The target is an HTH gntR-type domain-containing protein from Bacillales.

Target sequence: MKPIRKEKLSELIYENIVELIKGGEYEIDSKLPSENELAAYYKVSRAPVREAISKLISMGYVESSQGRGTYVKNISIADEMKEYTYGDFDKKELFDLLEMRTTLEVQSARLAAKRRTEGDLRKIEAALDEFKKITQNQRIIGMKADYDFHEAIVISTKNDFMIQTFSNLQSVHRDALEFSLKLNIGKPRKREMVYGEHAGVFEAIKDGDAEMASRRMEEHLFNMRRKLGDDRI

Starting binder: GESEDALEEGDEALLDAIDAVEEKYGDDVENVPDDDLEAFIAEILSKYPAVDPELMDFYVDLIKKYNRRQARRRR

Folding the sequences together gives this model.
Amino acid sequence: MKPIRKEKLSELIYENIVELIKGGEYEIDSKLPSENELAAYYKVSRAPVREAISKLISMGYVESSQGRGTYVKNISIADEMKEYTYGDFDKKELFDLLEMRTTLEVQSARLAAKRRTEGDLRKIEAALDEFKKITQNQRIIGMKADYDFHEAIVISTKNDFMIQTFSNLQSVHRDALEFSLKLNIGKPRKREMVYGEHAGVFEAIKDGDAEMASRRMEEHLFNMRRKLGDDRI
Amino acid sequence: GESEDALEEGDEALLDAIDAVEEKYGDDVENVPDDDLEAFIAEILSKYPAVDPELMDFYVDLIKKYNRRQARRRR
Repeated sequence: MKPIRKEKLSELIYENIVELIKGGEYEIDSKLPSENELAAYYKVSRAPVREAISKLISMGYVESSQGRGTYVKNISIADEMKEYTYGDFDKKELFDLLEMRTTLEVQSARLAAKRRTEGDLRKIEAALDEFKKITQNQRIIGMKADYDFHEAIVISTKNDFMIQTFSNLQSVHRDALEFSLKLNIGKPRKREMVYGEHAGVFEAIKDGDAEMASRRMEEHLFNMRRKLGDDRI
Repeated sequence: GESEDALEEGDEALLDAIDAVEEKYGDDVENVPDDDLEAFIAEILSKYPAVDPELMDFYVDLIKKYNRRQARRRR
């Protein structure tokens, strides 16, 4: 969607500054040129520059300190994904991210089935039970219960890098996960199906069946990605 | 006082010139042969004499960069 005409100059300026930050022309922790300097550089009034800076601050690319200027921040993947609000959502980037999530979690389910302890099983089951309660209340989205279930499985792999990677990926697609779960509100049959998918993954992990655990996790995540409109799967 | 969101008169001339490029070429401005683009820009500058030629070239370049980023995001 193209911006409204009033915002066109500020959007061009914003995107150019983001490119310069990502390209290293503005280094992390360095001072961005002042509003007046940017207005002179872009040869526009201060208004579109002020709007561009406001968006840079909002998106986490820079921070402003009264009387000291505006400084480039060390931006995390999570802050970059703020641009993927539902209204501005880049579907291809989201689908690539969810593809990476699928790769990680399918293997995590496989490894969890091989490596889980009784303590791991209790944590996965507790998260599953909480998700079941949430599923029975048609007004609740259930995002935390869903996250806790998937996290408990990844923790059960006993691989610290998989756990860290999972945490990072989840923080960058929180809005898409929330939206996916919202689509099932008021649809008890679809909510029961999603619960059944979770329960099936847990059963395979409990049984120590690594191949079935990986297959059921894959089907679960593919169902979510299809619901979000990923036609590549 | 005036709204801080209001465009200045000079900004509007630049925006009109930019709009003319986008109206003619849309998202394909990067693929326009240089000679054709230069001829069209010269035509625009004759209509919007307040817009400096070097400034117009600068913003056409920004539009090209913007369009490339949007194309990558849509892939």

All structures and binding outcomes here are computed predictions, not laboratory measurements.

## Position 4

What does Glu4→Asp do in the binder's first helix? Predicted binding stays about the same, so the starting design remains the current lead. Glu4 only grazes the target's Ala47 and Arg50, whereas the shorter Asp forms a salt bridge with Arg50. Binder Arg69 loses its bridge to target Glu19, perhaps offsetting the gain.

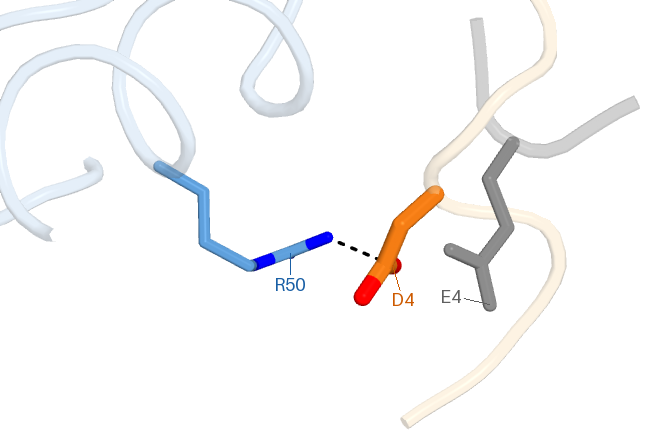
Glu4→Asp beside target Arg50, with the old side chain gray, the new one orange and target residues blue. Each close-up shows one of several predicted models, with close polar atoms joined by dashes; the description keeps to bonds found in a majority of the models.

## Positions 11 and 19

How does Asp11→Tyr + Asp19→Tyr fare in helix 1? The pair is predicted to diminish binding sharply. In the lead, Asp11 hydrogen-bonds to the target's Ser45 and rests against Leu9 and Val44, while Asp19 pairs with Arg5. The mutant has no reliable placement. Bulky, neutral rings probably suit these polar contacts poorly, though neither replacement is isolated.

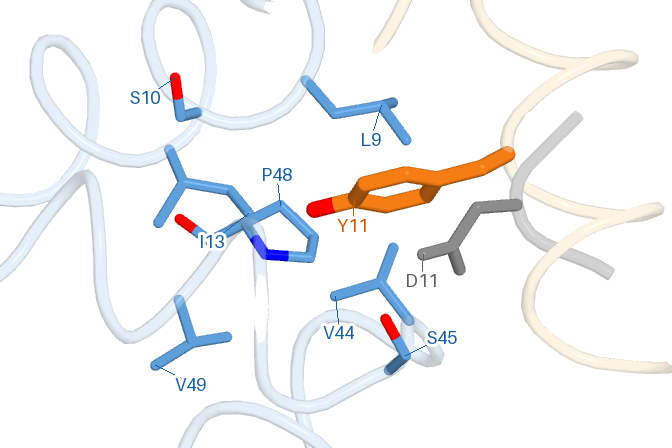
Asp11→Tyr overlaid near target Leu9, Val44 and Ser45.

## Position 50

Does Ala50→Ser, in a binder loop, matter? It is predicted to diminish binding, and the mutant cannot be placed with confidence. Ala50 has no consistent target contact, so contacts do not explain the loss.

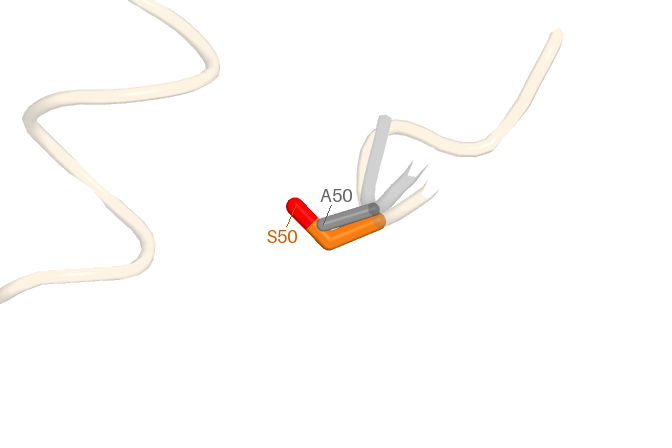
Ala50→Ser overlaid, with no target residue close enough to draw.

## Position 55

What follows from Leu55→Val in helix 3? This replacement is predicted to boost binding, and the mutant becomes the current lead. Both side chains lie against the target's Lys43. The smaller Val may fit better beside the lysine's hydrocarbon stem, but the contacts show no clear cause.

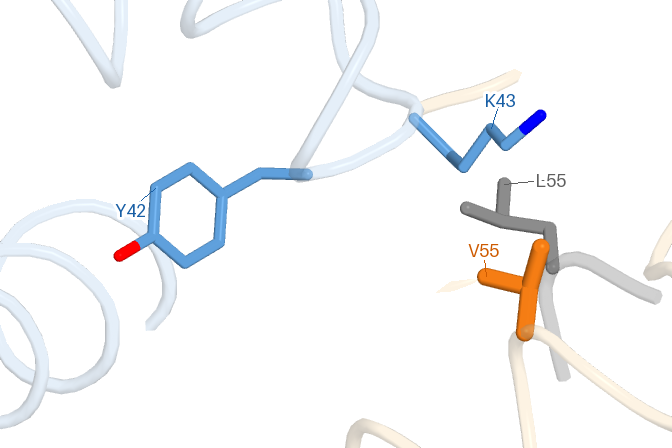
Leu55→Val beside target Tyr42 and Lys43.

## Position 62

What is the effect of Leu62→Ala in helix 3? It is predicted to diminish binding. Leu62 reaches the target's Leu12 and Asn16, but Ala touches only Leu12, which binder Ile63 no longer contacts. New contacts, from binder Phe58 to target Asn16 and binder Lys65 to target Glu19, apparently cannot replace the lost hydrophobic packing.

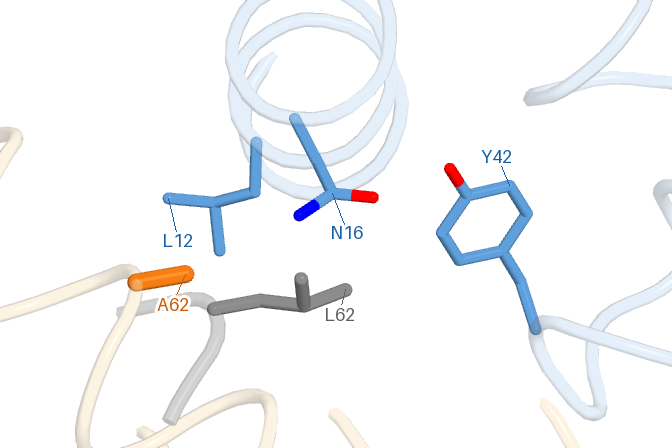
Leu62→Ala among target Leu12, Asn16 and Tyr42.

## Positions 62 and 69

How about Leu62→Phe + Arg69→Gln, both in helix 3? A large drop in binding is predicted, with no dependable bound arrangement. Phe may crowd the space Leu62 fills by the target's Leu12 and Asn16, and neutral Gln cannot reproduce Arg69's salt bridges to Glu15 and Glu19. Either or both could be responsible.

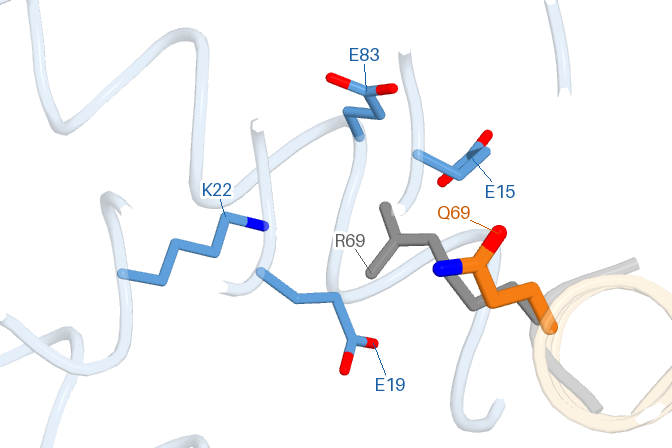
Arg69→Gln overlaid near target Glu15 and Glu19.

## Position 63

What happens with Ile63→Pro in helix 3? It is predicted to diminish binding greatly. Ile63 nestles against the target's Leu12, while the mutant finds no convincing placement. Proline lacks the backbone NH needed for helical hydrogen bonding, so it probably distorts this binding helix.

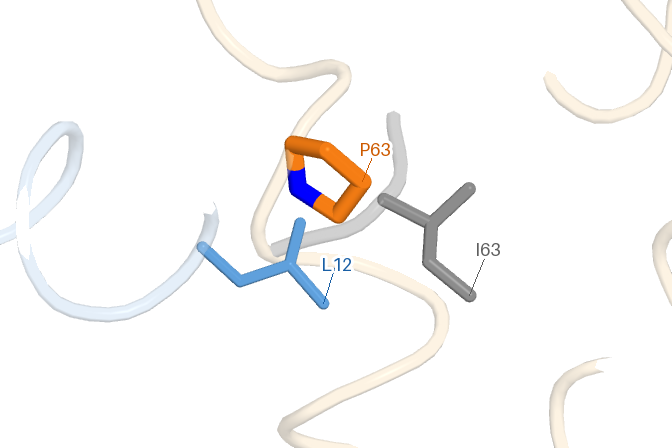
Ile63→Pro overlaid beside target Leu12.

## Positions 27 and 58

What comes of Asp27→Ser in a loop + Phe58→Ala in helix 3? Predicted binding falls steeply, and the mutant's position on the target is uncertain. Asp27 has no stable target contact, whereas Phe58 sits against the target's Tyr41 and Tyr42. Losing that aromatic packing is the likelier cause, although the replacements are not tested separately.

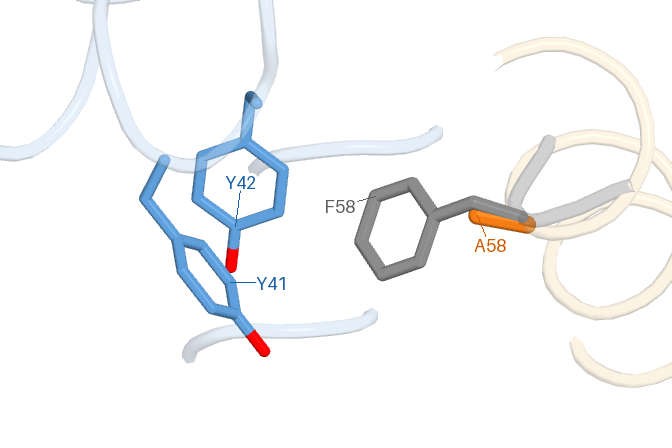
Phe58→Ala overlaid beside target Tyr41 and Tyr42.

## Position 69

How does Arg69→Lys in helix 3 compare? It is predicted to leave binding essentially unchanged, and the current lead stays. Lys keeps the packing and salt bridge with the target's Glu15 but drops the bridge to Glu19. A positive charge near Glu15 seems sufficient here.

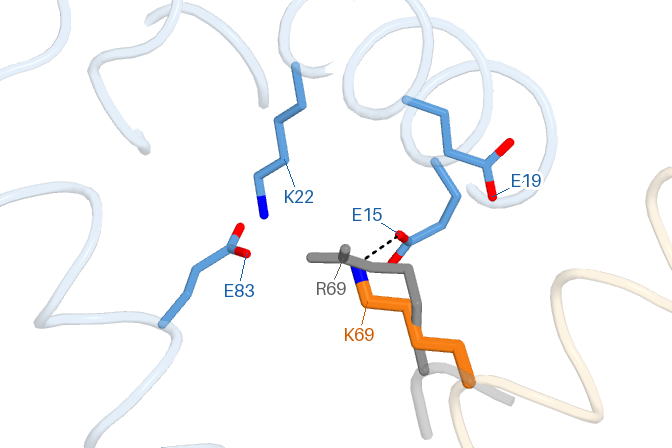
Arg69→Lys near target Glu15 and Glu19.

## Position 2

What does Glu2→Arg do at the binder's N-terminal end? It is predicted to boost binding greatly, and joins Val55 in the current lead. Neither residue holds a steady target contact, but the binder shifts. Its Ile18 now meets the target's Lys8 and Leu12, and its Asp19 gains a salt bridge to Lys8.

In exchange, binder Tyr59, Ile63 and Arg69 let go of target Leu9, Leu12 and Glu19, respectively. The benefit appears indirect, and the contacts do not reveal why this charge reversal moves the binder.

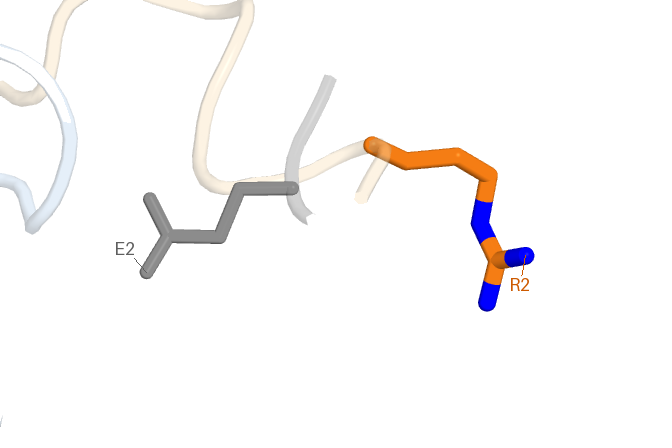
Glu2→Arg overlaid, with no target residue close enough to draw.

## Positions 7 and 66

How does Leu7→Tyr in helix 1 + Tyr66→Lys in helix 3 turn out? Together they are predicted to diminish binding severely. Leu7 has no steady partner, whereas Tyr7 hydrogen-bonds to the target's Glu51 and Lys6 backbone and touches Leu9, Ala47 and Pro48. Tyr66's ring covers target Lys8, Glu11 and Leu12, but Lys66 reaches only Glu15.

The binder shifts, with its Asp11 leaving target Leu9 and Val44 and its Ile18 leaving Lys8. Either replacement could drive this, and new contacts alone evidently do not ensure a gain.

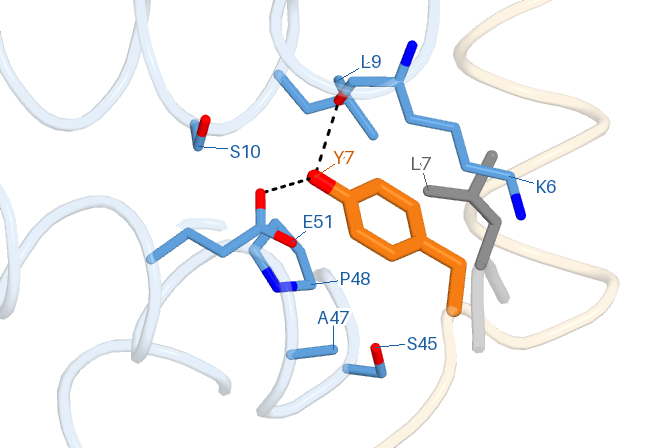
Leu7→Tyr overlaid near target Lys6, Leu9, Pro48 and Glu51.

## Positions 2 and 50

What about the loop replacements Arg2→Glu + Ala50→Ser? A steep loss of binding is predicted. Neither position has a lasting target contact before or after, yet the binder moves. Its Ile18 leaves the target's Lys8 and Leu12, and its Arg69 approaches the like-charged Lys22. Both replacements may contribute, since Glu2 and Ser50 each fared worse in earlier single comparisons.

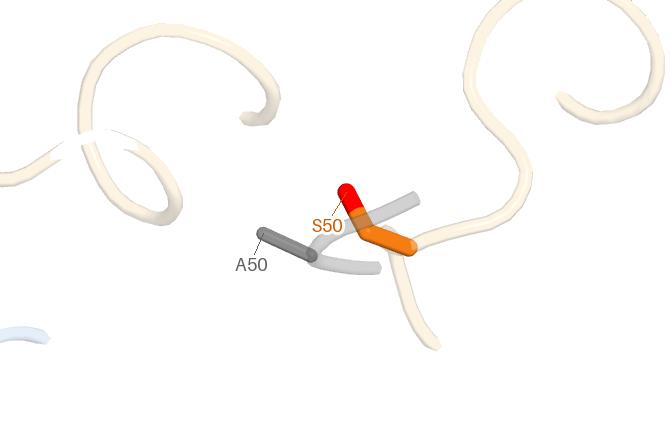
Ala50→Ser overlaid, with no target residue in drawing range.

## Positions 10 and 56

What results from Gly10→Asn in helix 1 + Met56→Arg in helix 3? The combination is predicted to boost binding, and both enter the current lead. Gly10 only brushes the target's Lys43, while Asn hydrogen-bonds to its backbone. Position 56 has no steady target contact either way, and binder Asp11 loses packing against target Val44 and Ser45. The new hydrogen bond is a plausible cause, but Arg56 may also contribute.

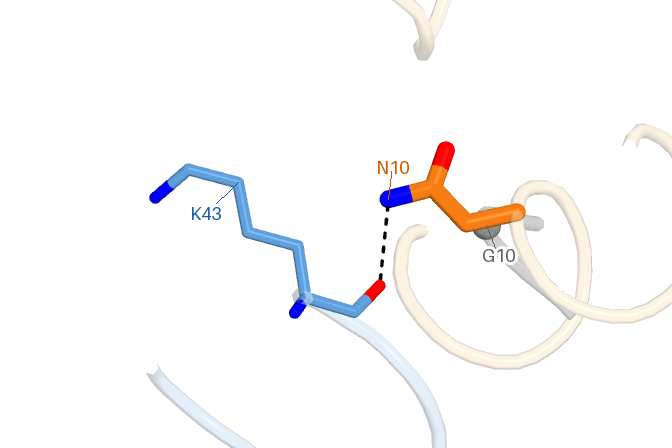
Gly10→Asn beside target Lys43.

## Positions 11 and 15

Where does Asp11→Phe + Leu15→Gln in helix 1 lead? This mutant is predicted to diminish binding substantially. Phe touches the target's Lys6 and Leu9 but cannot make Asp11's hydrogen bonds to Ser45. Gln keeps Leu15's contact with target Arg5 but loses Leu9. Binder Glu12 and Asp16 also lose their salt bridges to Arg5. Swapping polar and hydrophobic character probably mismatches these sites, though the blame cannot be divided.

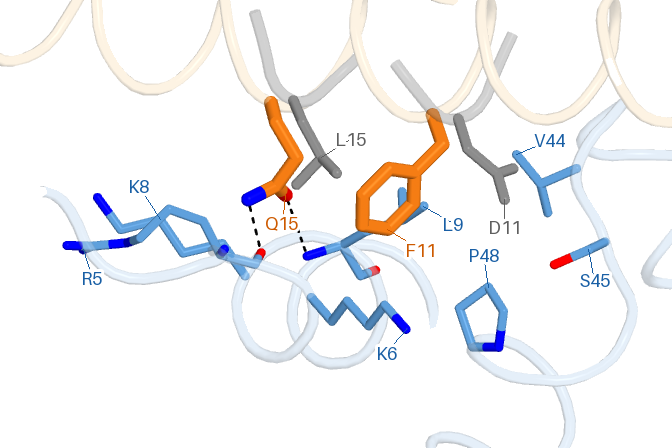
Asp11→Phe + Leu15→Gln near target Arg5, Lys6, Leu9 and Ser45.

## Position 59

What does Tyr59→Trp do in helix 3? It is predicted to diminish binding. Tyr hydrogen-bonds to the backbone of the target's Tyr42 and Lys43, whereas Trp keeps the Tyr42 bond and merely leans on Lys43. Binder Leu7 and Asp11 gain packing on target Ser45, while binder Lys65 loses packing on Glu19. Tyrosine's hydroxyl seems better suited to this stretch of backbone.

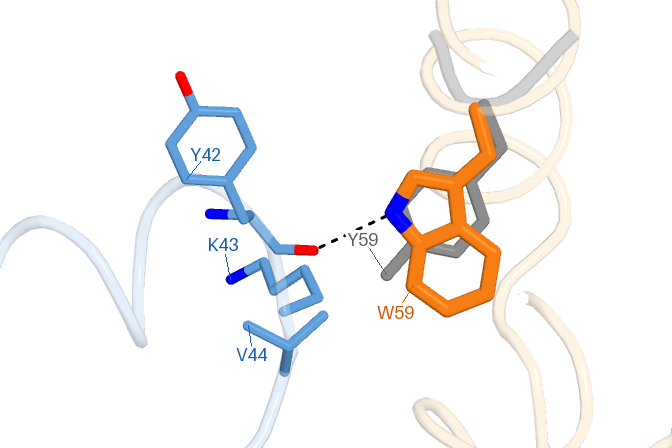
Tyr59→Trp beside target Tyr42, Lys43 and Val44.

## The overall best design

The best design carries Glu2→Arg + Gly10→Asn + Leu55→Val + Met56→Arg. It is predicted to bind far better than the start, with a confidently modelled interface.

Final binder: GRSEDALEENDEALLDAIDAVEEKYGDDVENVPDDDLEAFIAEILSKYPAVDPEVRDFYVDLIKKYNRRQARRRR

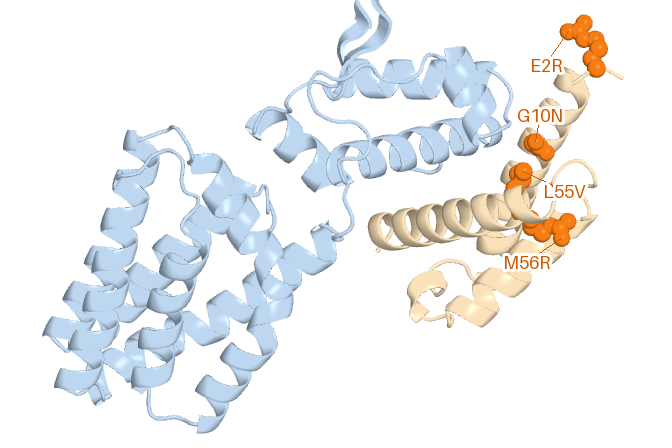
The final complex, with the target pale blue, the binder pale orange and side chains that differ from the start as orange spheres.

## What this target wants

The predictions favor a hydrophobic center, with binder Leu14, Leu15, Ile18, Leu62 and Tyr66 gathered around the target's Leu9 and Leu12. Beside it, binder Phe58 meets target Tyr41 and Tyr42, and compact Val55 meets Lys43. Binder Asn10, Asp11 and Tyr59 supply hydrogen bonds to the target's Tyr42–Ser45 stretch.

Complementary charges surround this center. The binder's acidic residues at 12, 16, 19 and 22 face target Arg5 and Lys8, while its basic residues at 65, 69 and 73 face Glu11, Glu15 and Glu19. Either Arg or Lys serves at 69. Away from the interface, the predictions prefer Arg2 and Ala50.

They disfavor proline at 63, alanine at 62 and tryptophan at 59. Aromatic rings at 11 and the removal of rings at 58 or 66 also look risky, though that evidence comes only from paired replacements.